The binder covers a surface of a bacterial RNA-binding S4 domain-containing protein made of three parts: an early helix with the loop leading into it, a turn between two strands, and a stretch near the C terminus. The binder is a helical miniprotein of 86 residues.

Target sequence: MRLDLFLKTSRLVKQRSLAKRACDGGRVKVGGRAAKASHHVHPGERLRIAYPTKVVEVEVVEVPEGNVSRARARELYRVLSEERVDEFWPDRAR

Starting binder: HEEEEDLEELFESEADRLLWYTAMRAVAAHRRRNGSVVQSDIKRIFRRLYDTYIRRGISRDQFAEIFDYAVMFVLGGPAGAAALQQ

The predicted pose of the binder on its target:
Amino acid sequence: MRLDLFLKTSRLVKQRSLAKRACDGGRVKVGGRAAKASHHVHPGERLRIAYPTKVVEVEVVEVPEGNVSRARARELYRVLSEERVDEFWPDRAR
Amino acid sequence: HEEEEDLEELFESEADRLLWYTAMRAVAAHRRRNGSVVQSDIKRIFRRLYDTYIRRGISRDQFAEIFDYAVMFVLGGPAGAAALQQ
Repeated sequence: MRLDLFLKTSRLVKQRSLAKRACDGGRVKVGGRAAKASHHVHPGERLRIAYPTKVVEVEVVEVPEGNVSRARARELYRVLSEERVDEFWPDRAR
Repeated sequence: HEEEEDLEELFESEADRLLWYTAMRAVAAHRRRNGSVVQSDIKRIFRRLYDTYIRRGISRDQFAEIFDYAVMFVLGGPAGAAALQQ
């Protein structure tokens, strides 16, 4: 499965066009290297996704053959870390 | 139309939809006015909207998710990525 389709299917990036642009813009890394939207995803790979306000790292658990339910999508990966960009948050609880 | 349906999954309330459109308009207006949007601009817009929408009952996590998608939607592609890396 292509990386852009996997990001959409897993709902890590809820629109495929945004997933493609994120990959092409260098906001998605596989194994520590910037990956193209056309990269084929395999179980065990680590994905790092840089959102505007946070960075999420996941491990791929399963690559489905097609679209899946929202509940099932959360089973396709395991969250390894999620780090907020601290400078964004107004602070009551830094 | 599929992309619009995917965005409906993002919204839990009317306040979520209002945040989405407000954030998109703010980022797009800034880009139009100034020719670019850098990290400090995104931070300023984030902070301005945060207090308003938290009071409307949007959780911190839901606010950040909607805001992130609004920014990505407006800025998307390499130029948007470069602006957010600063």

Every structure and every effect on binding here is computed, not measured. Each variant is made from the best design so far, called the baseline, and compared with it. Residues belong to the binder unless marked as the target's.

## Variant 1

I42, in helix 3, has no steady target contact. Does I42L leave affinity intact?

Result: Predicted affinity actually increases, and I42L joins the baseline. L42 rests against target F88, probably because leucine's differently branched shape reaches the ring more easily.

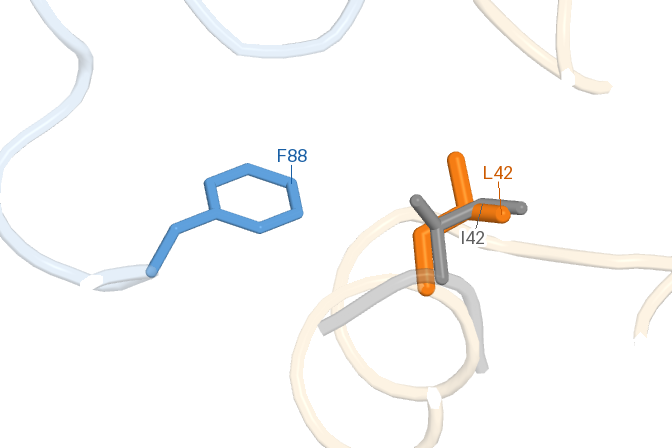
I42L beside target F88, with the old side chain gray, the new one orange and the target's residues blue. Throughout, dashed lines are the polar contacts of just the one model drawn; a bond that most other predictions lack is treated as absent in the text.

## Variant 2

M72, in helix 4, lies against target Y51 and P52. Is M72I likely to gain or lose affinity?

Result: Likely neither, so the baseline keeps M72. Isoleucine trades target Y51 for target L18, R21, A22 and R27, while E9 loses its salt bridge to target R11. Gains and losses may cancel.

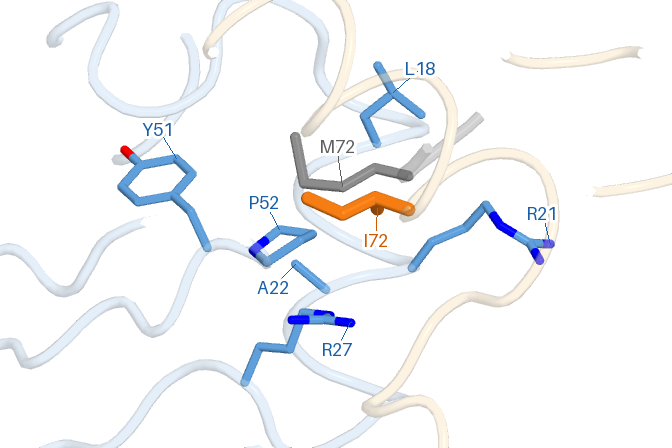
M72I among target L18, R21, A22, R27, Y51 and P52.

## Variant 3

D6 pairs with target K8, K43 touches target E87 and F88, and V74 has no steady contact. Would you expect D6E+K43V+V74I to destabilise the complex?

Result: Yes, severely, according to the prediction. No reliable binding arrangement emerges, so contacts cannot explain the loss.

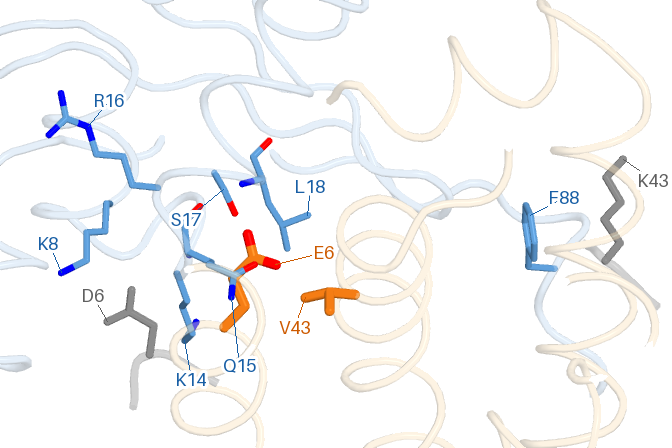
D6E and K43V laid onto the baseline's pose, near target K8, Q15 and F88.

## Variant 4

F46 contacts target T53, F88 and W89, F73 meets target L18 and R21, and D51 has no steady partner. Briefly: F46A+D51E+F73S and binding?

Result: Predicted binding is impaired. A46 no longer reaches target T53, and S73 only grazes the target. Removing two aromatic rings probably costs nonpolar packing.

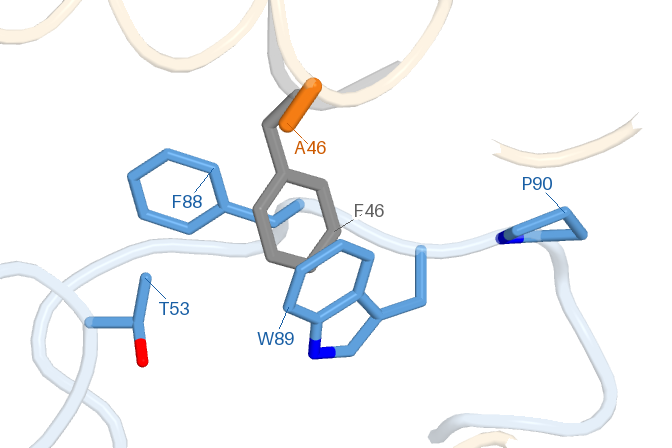
F46A beside target T53, F88, W89 and P90.

## Variant 5

R47 hydrogen-bonds to the backbone of target E87 and F88, D68 hydrogen-bonds to target T53, and M72 touches target Y51 and P52. Does R47K+D68I+M72W leave affinity intact?

Result: No, predicted affinity drops sharply, and the binder cannot be placed with confidence. Isoleucine cannot supply aspartate's hydrogen bonds and tryptophan may crowd the site, but neither cause is isolated.

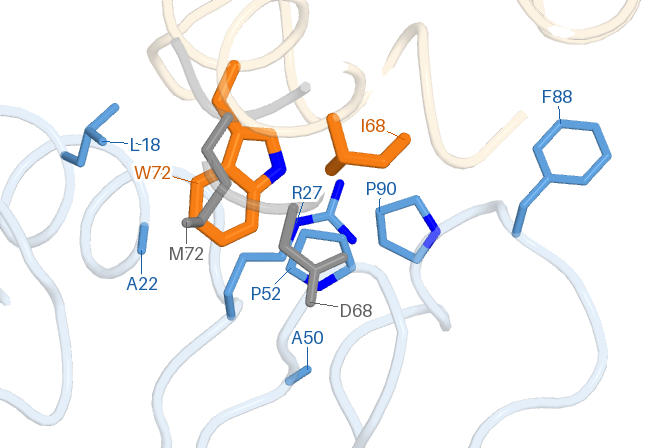
M72W and D68I with target L18, A22, R27 and P52.

## Variant 6

K43 leans on target E87 and F88. Is K43V alone likely to gain or lose affinity?

Result: Likely to lose a great deal. On this baseline, the one swap is enough to leave the docking uncertain, so there are no dependable contacts to interpret.

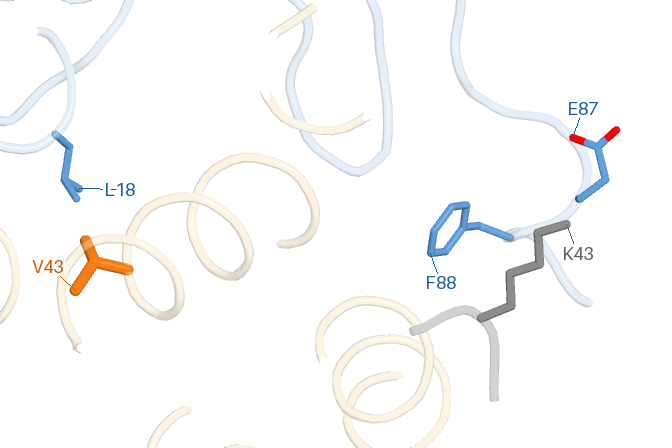
K43V laid onto the baseline's pose, with target E87 and F88.

## Variant 7

D6 forms a salt bridge with target K8 and touches target Q15. Would you expect D6E to destabilise the complex?

Result: Yes, the complex is likely destabilised. E6 keeps both contacts and adds a hydrogen bond to target R16's backbone, while R47 loses one to target E87. These changes offer no clear explanation.

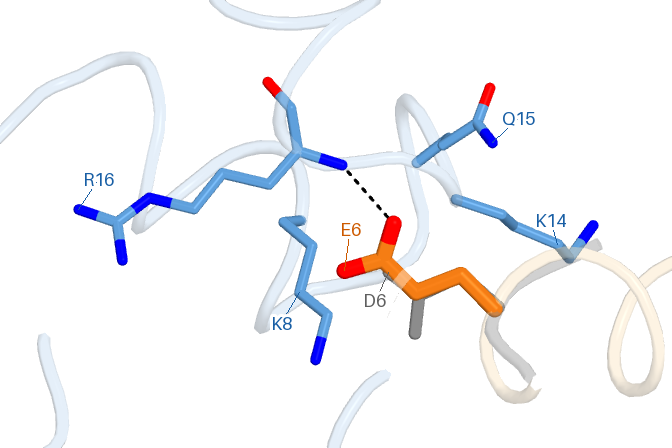
D6E near target K8, K14, Q15 and R16.

## Variant 8

D6 pairs with target K8, L7 rests on target Q15, and M72 meets target Y51 and P52. What does D6E+L7E+M72L do to binding?

Result: It greatly impairs modelled binding. Both new glutamates merely brush the target, salt bridges to target K8 and R11 disappear, and L72 contacts target A22 and Y51. A loosened helix 1 may be responsible.

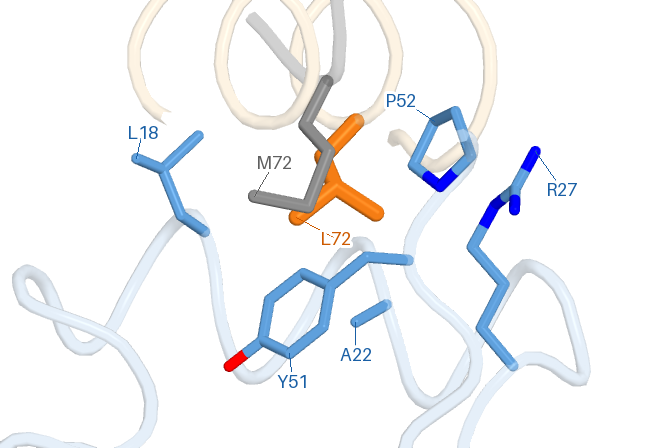
M72L among target L18, A22, R27, Y51 and P52.

## Variant 9

D6 meets target K8 and Q15, K43 meets target E87 and F88, and H30, in helix 2, has no steady contact. Does D6E+H30V+K43V leave affinity intact?

Result: Computed affinity actually increases, and all three swaps enter the baseline. E6 and V43 keep the same neighbours, minus the salt bridge to target K8. Each hurts alone, so V30, which also lacks a steady contact, may change how the fold accommodates them.

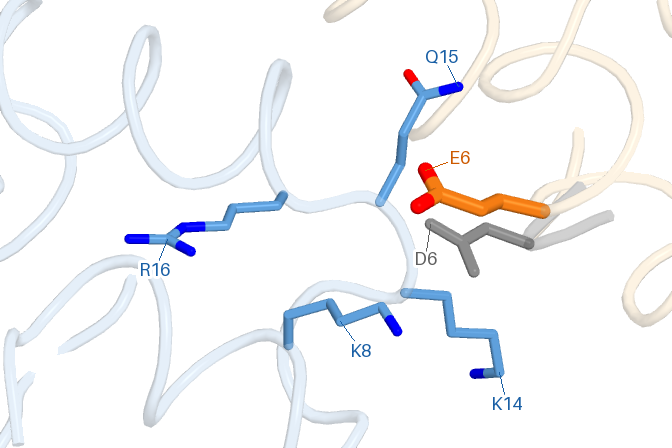
D6E with target K8, K14, Q15 and R16.

## Variant 10

E3 hydrogen-bonds to target Q15 and S17, Y69 lies across target V13, K14 and L18, and L84 touches target P52. Is E3M+Y69D+L84I likely to gain or lose affinity?

Result: Likely to lose it. The binder shifts, M3 has no steady contact and D69 retains only target K14, though I84 stays on target P52. Lost hydrogen bonds and ring packing are plausible causes.

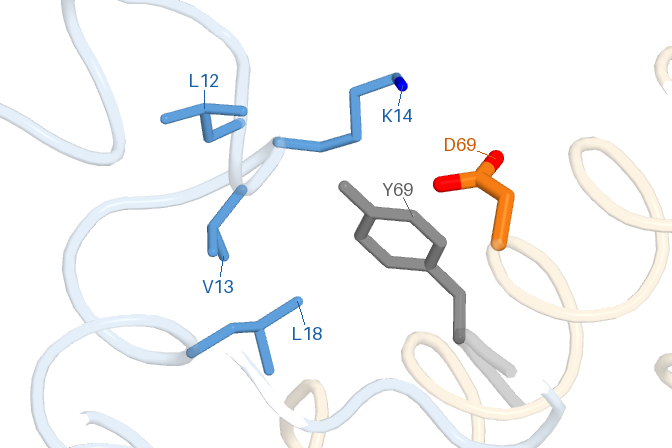
Y69D beside target L12, V13, K14 and L18.

## Variant 11

V27, in helix 2, sits away from the target. Would you expect V27T to destabilise the complex?

Result: Yes, it is likely much less stable. T27 makes no steady contact either, yet Q39 and L42 lose hold of target F88. A polar hydroxyl may disturb the binder's own packing and so move helix 3.

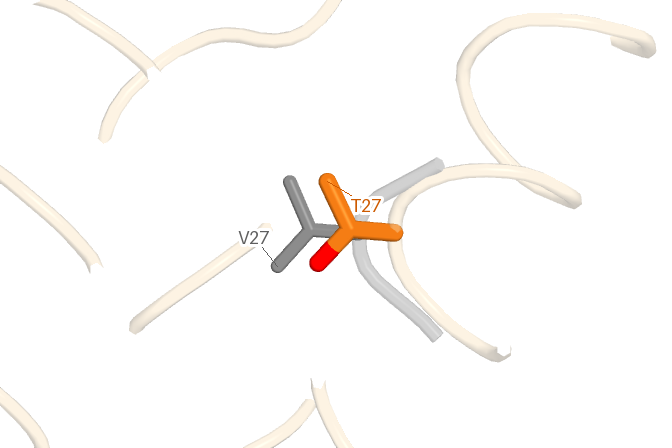
V27T, with the old binder laid onto the new pose and no target residue close enough to draw.

## Variant 12

V27 is off the interface, L42 touches target F88, and V43 touches target E87 and F88. Briefly: V27I+L42I+V43K and binding?

Result: Predicted binding is badly impaired. Positions 42 and 43 keep their partners and I27 gains none, while M72 loses target R27 and Y51. The effect may be indirect, and no single swap can be blamed.

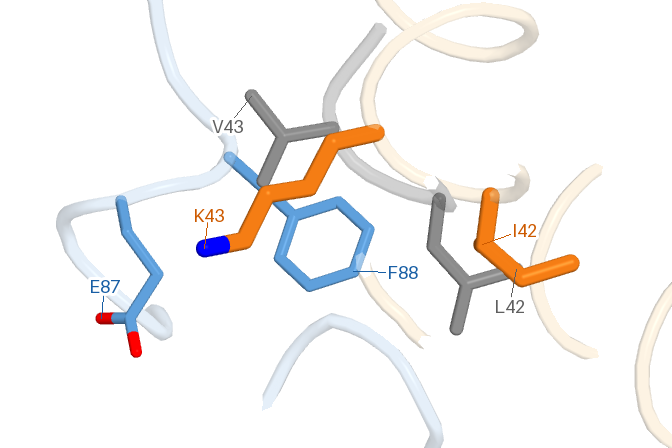
V43K and L42I beside target E87 and F88.

## Variant 13

L7, in helix 1, only grazes target Q15. Does L7V leave affinity intact?

Result: No, predicted affinity drops. V7 grazes the same residue, and M72 loses target Y51. The local contacts do not explain the drop.

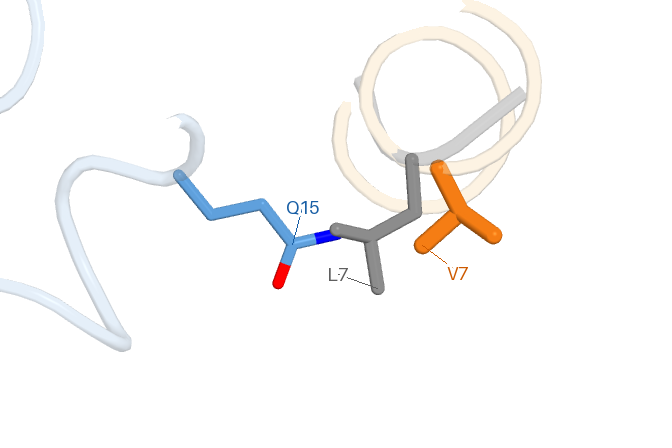
L7V beside target Q15.

## Variant 14

F46 contacts target T53, F88 and W89, Y50 contacts target W89, P90 and A93, and loop residue G76 brushes target R21. Is F46L+Y50F+G76A likely to gain or lose affinity?

Result: Likely to lose heavily. A76 gains a backbone hydrogen bond to target R21, but L46 loses target T53 and F50 loses target A93. The smaller side chains at 46 and 50 may cover this surface less well.

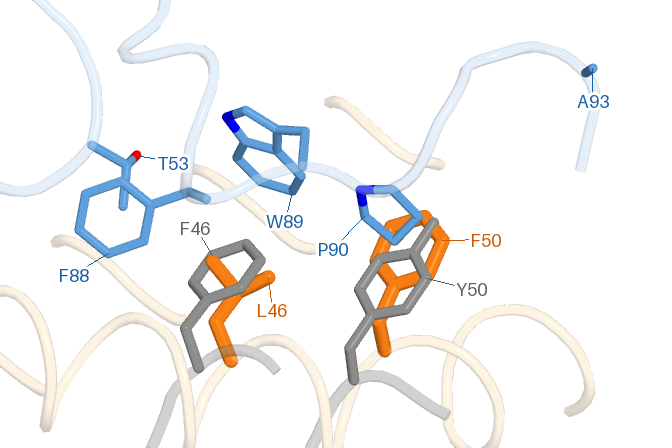
Y50F and F46L with target T53, F88, W89, P90 and A93.

## Variant 15

L7 and E9 skim target Q15 and R70 respectively, and M72 now contacts target L18, R27, Y51 and P52. Would you expect L7V+E9R+M72I to destabilise the complex?

Result: No, it is likely stabilised, and all three swaps join the baseline. V7 settles against target Q15 and L18, I72 meets target L18, R21, A22, R27 and P52, and R9 has no steady contact. Since L7V alone hurts and M72I is neutral on an earlier baseline, the gain may depend on the combination. E9R is untested alone.

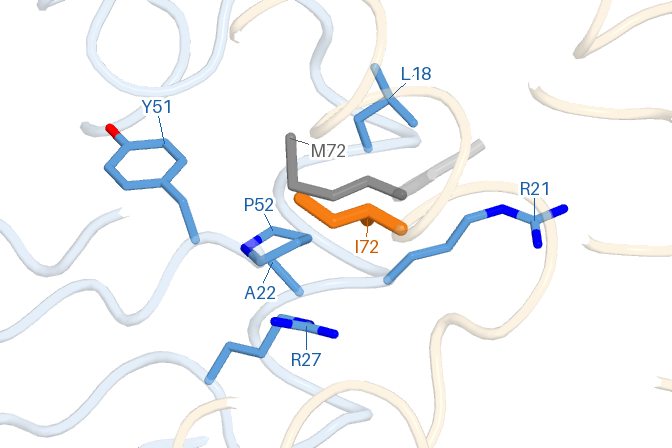
M72I surrounded by target L18, R21, A22, R27, Y51 and P52.

## Variant 16

Y69 hydrogen-bonds to target K14's backbone, V71 touches target P52, and A81 grazes target G25. What does Y69F+V71T+A81I do to binding?

Result: It strongly impairs computed binding, and the binder shifts. F69 keeps the ring packing but lacks the hydrogen bond, T71 puts a polar group by target P52, and I81 skims target R27. Either the lost hydroxyl or the added one could contribute.

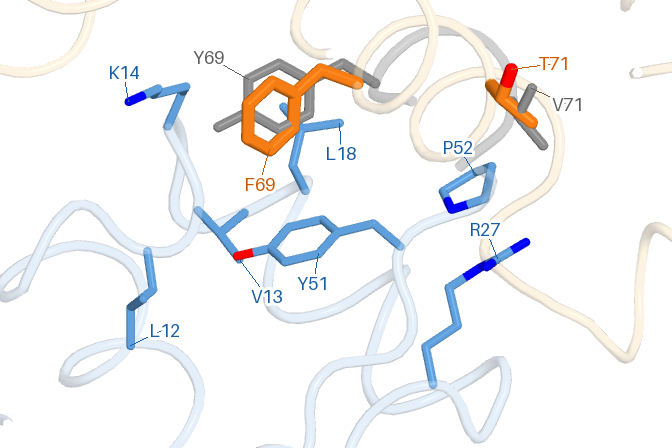
Y69F and V71T near target V13, K14, L18, Y51 and P52.

## Variant 17

V43 sits against target E87 and F88. Does V43N leave affinity intact?

Result: No, affinity is predicted to drop. N43 loses target F88, and R47 loses its hydrogen bond to that residue's backbone. A short polar amide probably suits the ring less than valine does.

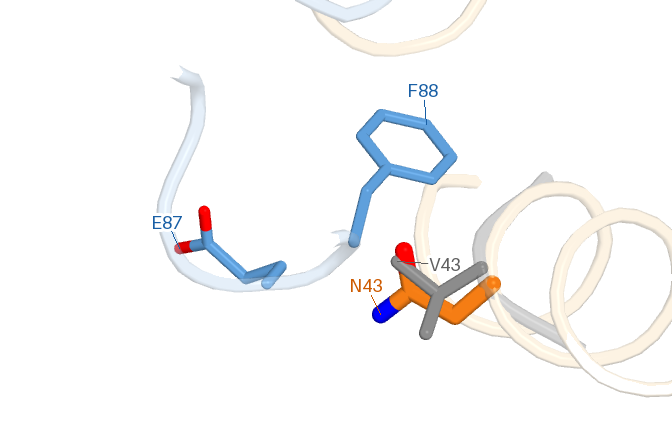
V43N beside target E87 and F88.

## Variant 18

I72 touches target L18, R21, A22, R27 and P52. Is I72V likely to gain or lose affinity?

Result: Likely to lose a large amount. V72 picks up target Y51 but loses target R27 and P52. One carbon smaller, valine seems too short to span a site that both isoleucine and methionine can reach across.

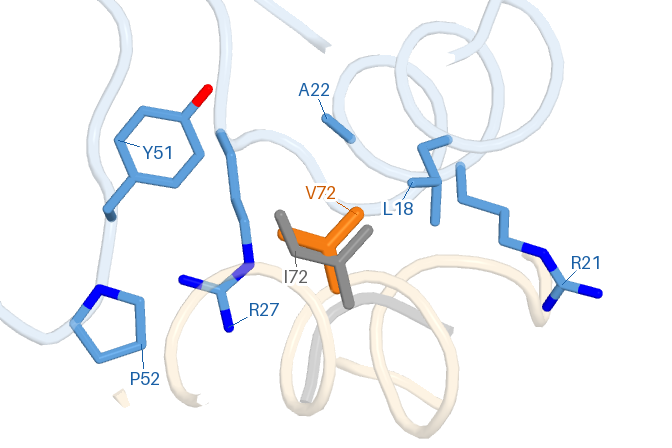
I72V among target L18, R21, A22, R27, Y51 and P52.

## Variant 19

V7 meets target Q15 and L18, F46 meets target T53, F88 and W89, and F73 meets target L18 and R21. Would you expect V7N+F46T+F73M to destabilise the complex?

Result: Yes, likely by a wide margin. N7 has no steady contact, T46 retains only target F88, and M73 keeps target L18 and a backbone hydrogen bond to target R21. Thinner packing at several sites probably adds up.

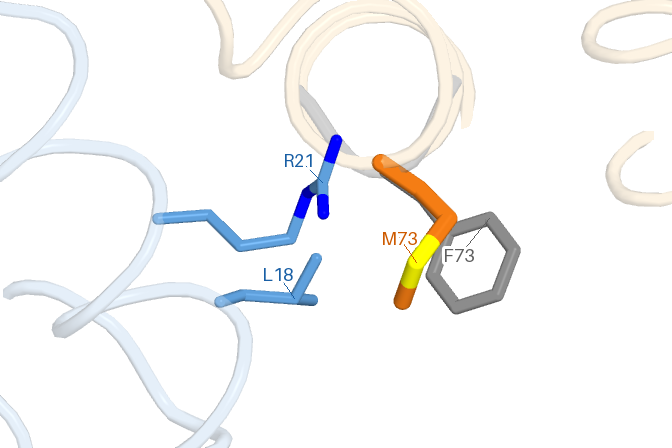
F73M beside target L18 and R21.

## The best design

Variant 15 is the best overall, carrying D6E+L7V+E9R+H30V+I42L+K43V+M72I. Its predicted binding is far better than the starting binder's, and its interface is modelled with confidence.

Final binder: HEEEEEVERLFESEADRLLWYTAMRAVAAVRRRNGSVVQSDLVRIFRRLYDTYIRRGISRDQFAEIFDYAVIFVLGGPAGAAALQQ

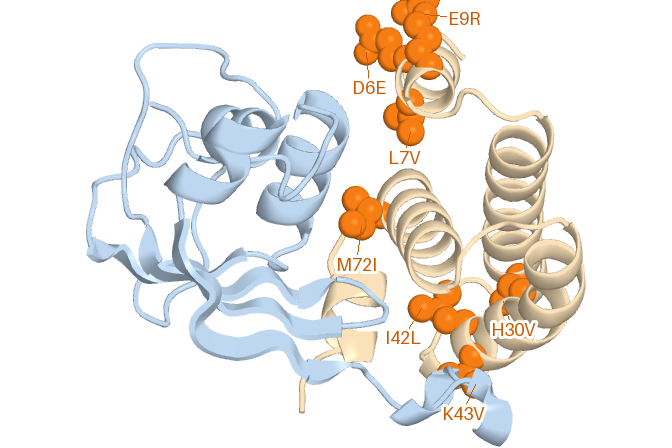
The whole final complex, with the target pale blue, the binder pale orange and side chains that differ from the start as orange spheres.

## What the target wants

The predictions favor nonpolar cover for target F88, W89 and P90, supplied from helix 3 by L42, V43 and the rings of F46 and Y50. Q39 and R47 add hydrogen bonds alongside. V43 is favored only in designs that also carry V30.

Helix 4 bridges the target's early helix and its turn. Position 72 does best with isoleucine or methionine, and valine appears too small. The favored design also keeps F73 against target L18, V71 against target P52, and side chains that hydrogen-bond to the target's backbone: D68 to target T53 and Y69 to target K14. Evidence for these four, as for F46 and Y50, comes only from combined swaps. In helix 1, nonpolar V7 suits target Q15 and L18, though it is favored only alongside R9 and I72.

The predictions argue against shrinking the interface rings, removing those hydrogen-bonding groups, or placing small polar residues at 27 and 43. They also favor judging swaps in context, since a residue away from the interface can matter greatly and a swap that hurts alone can belong to a better combination.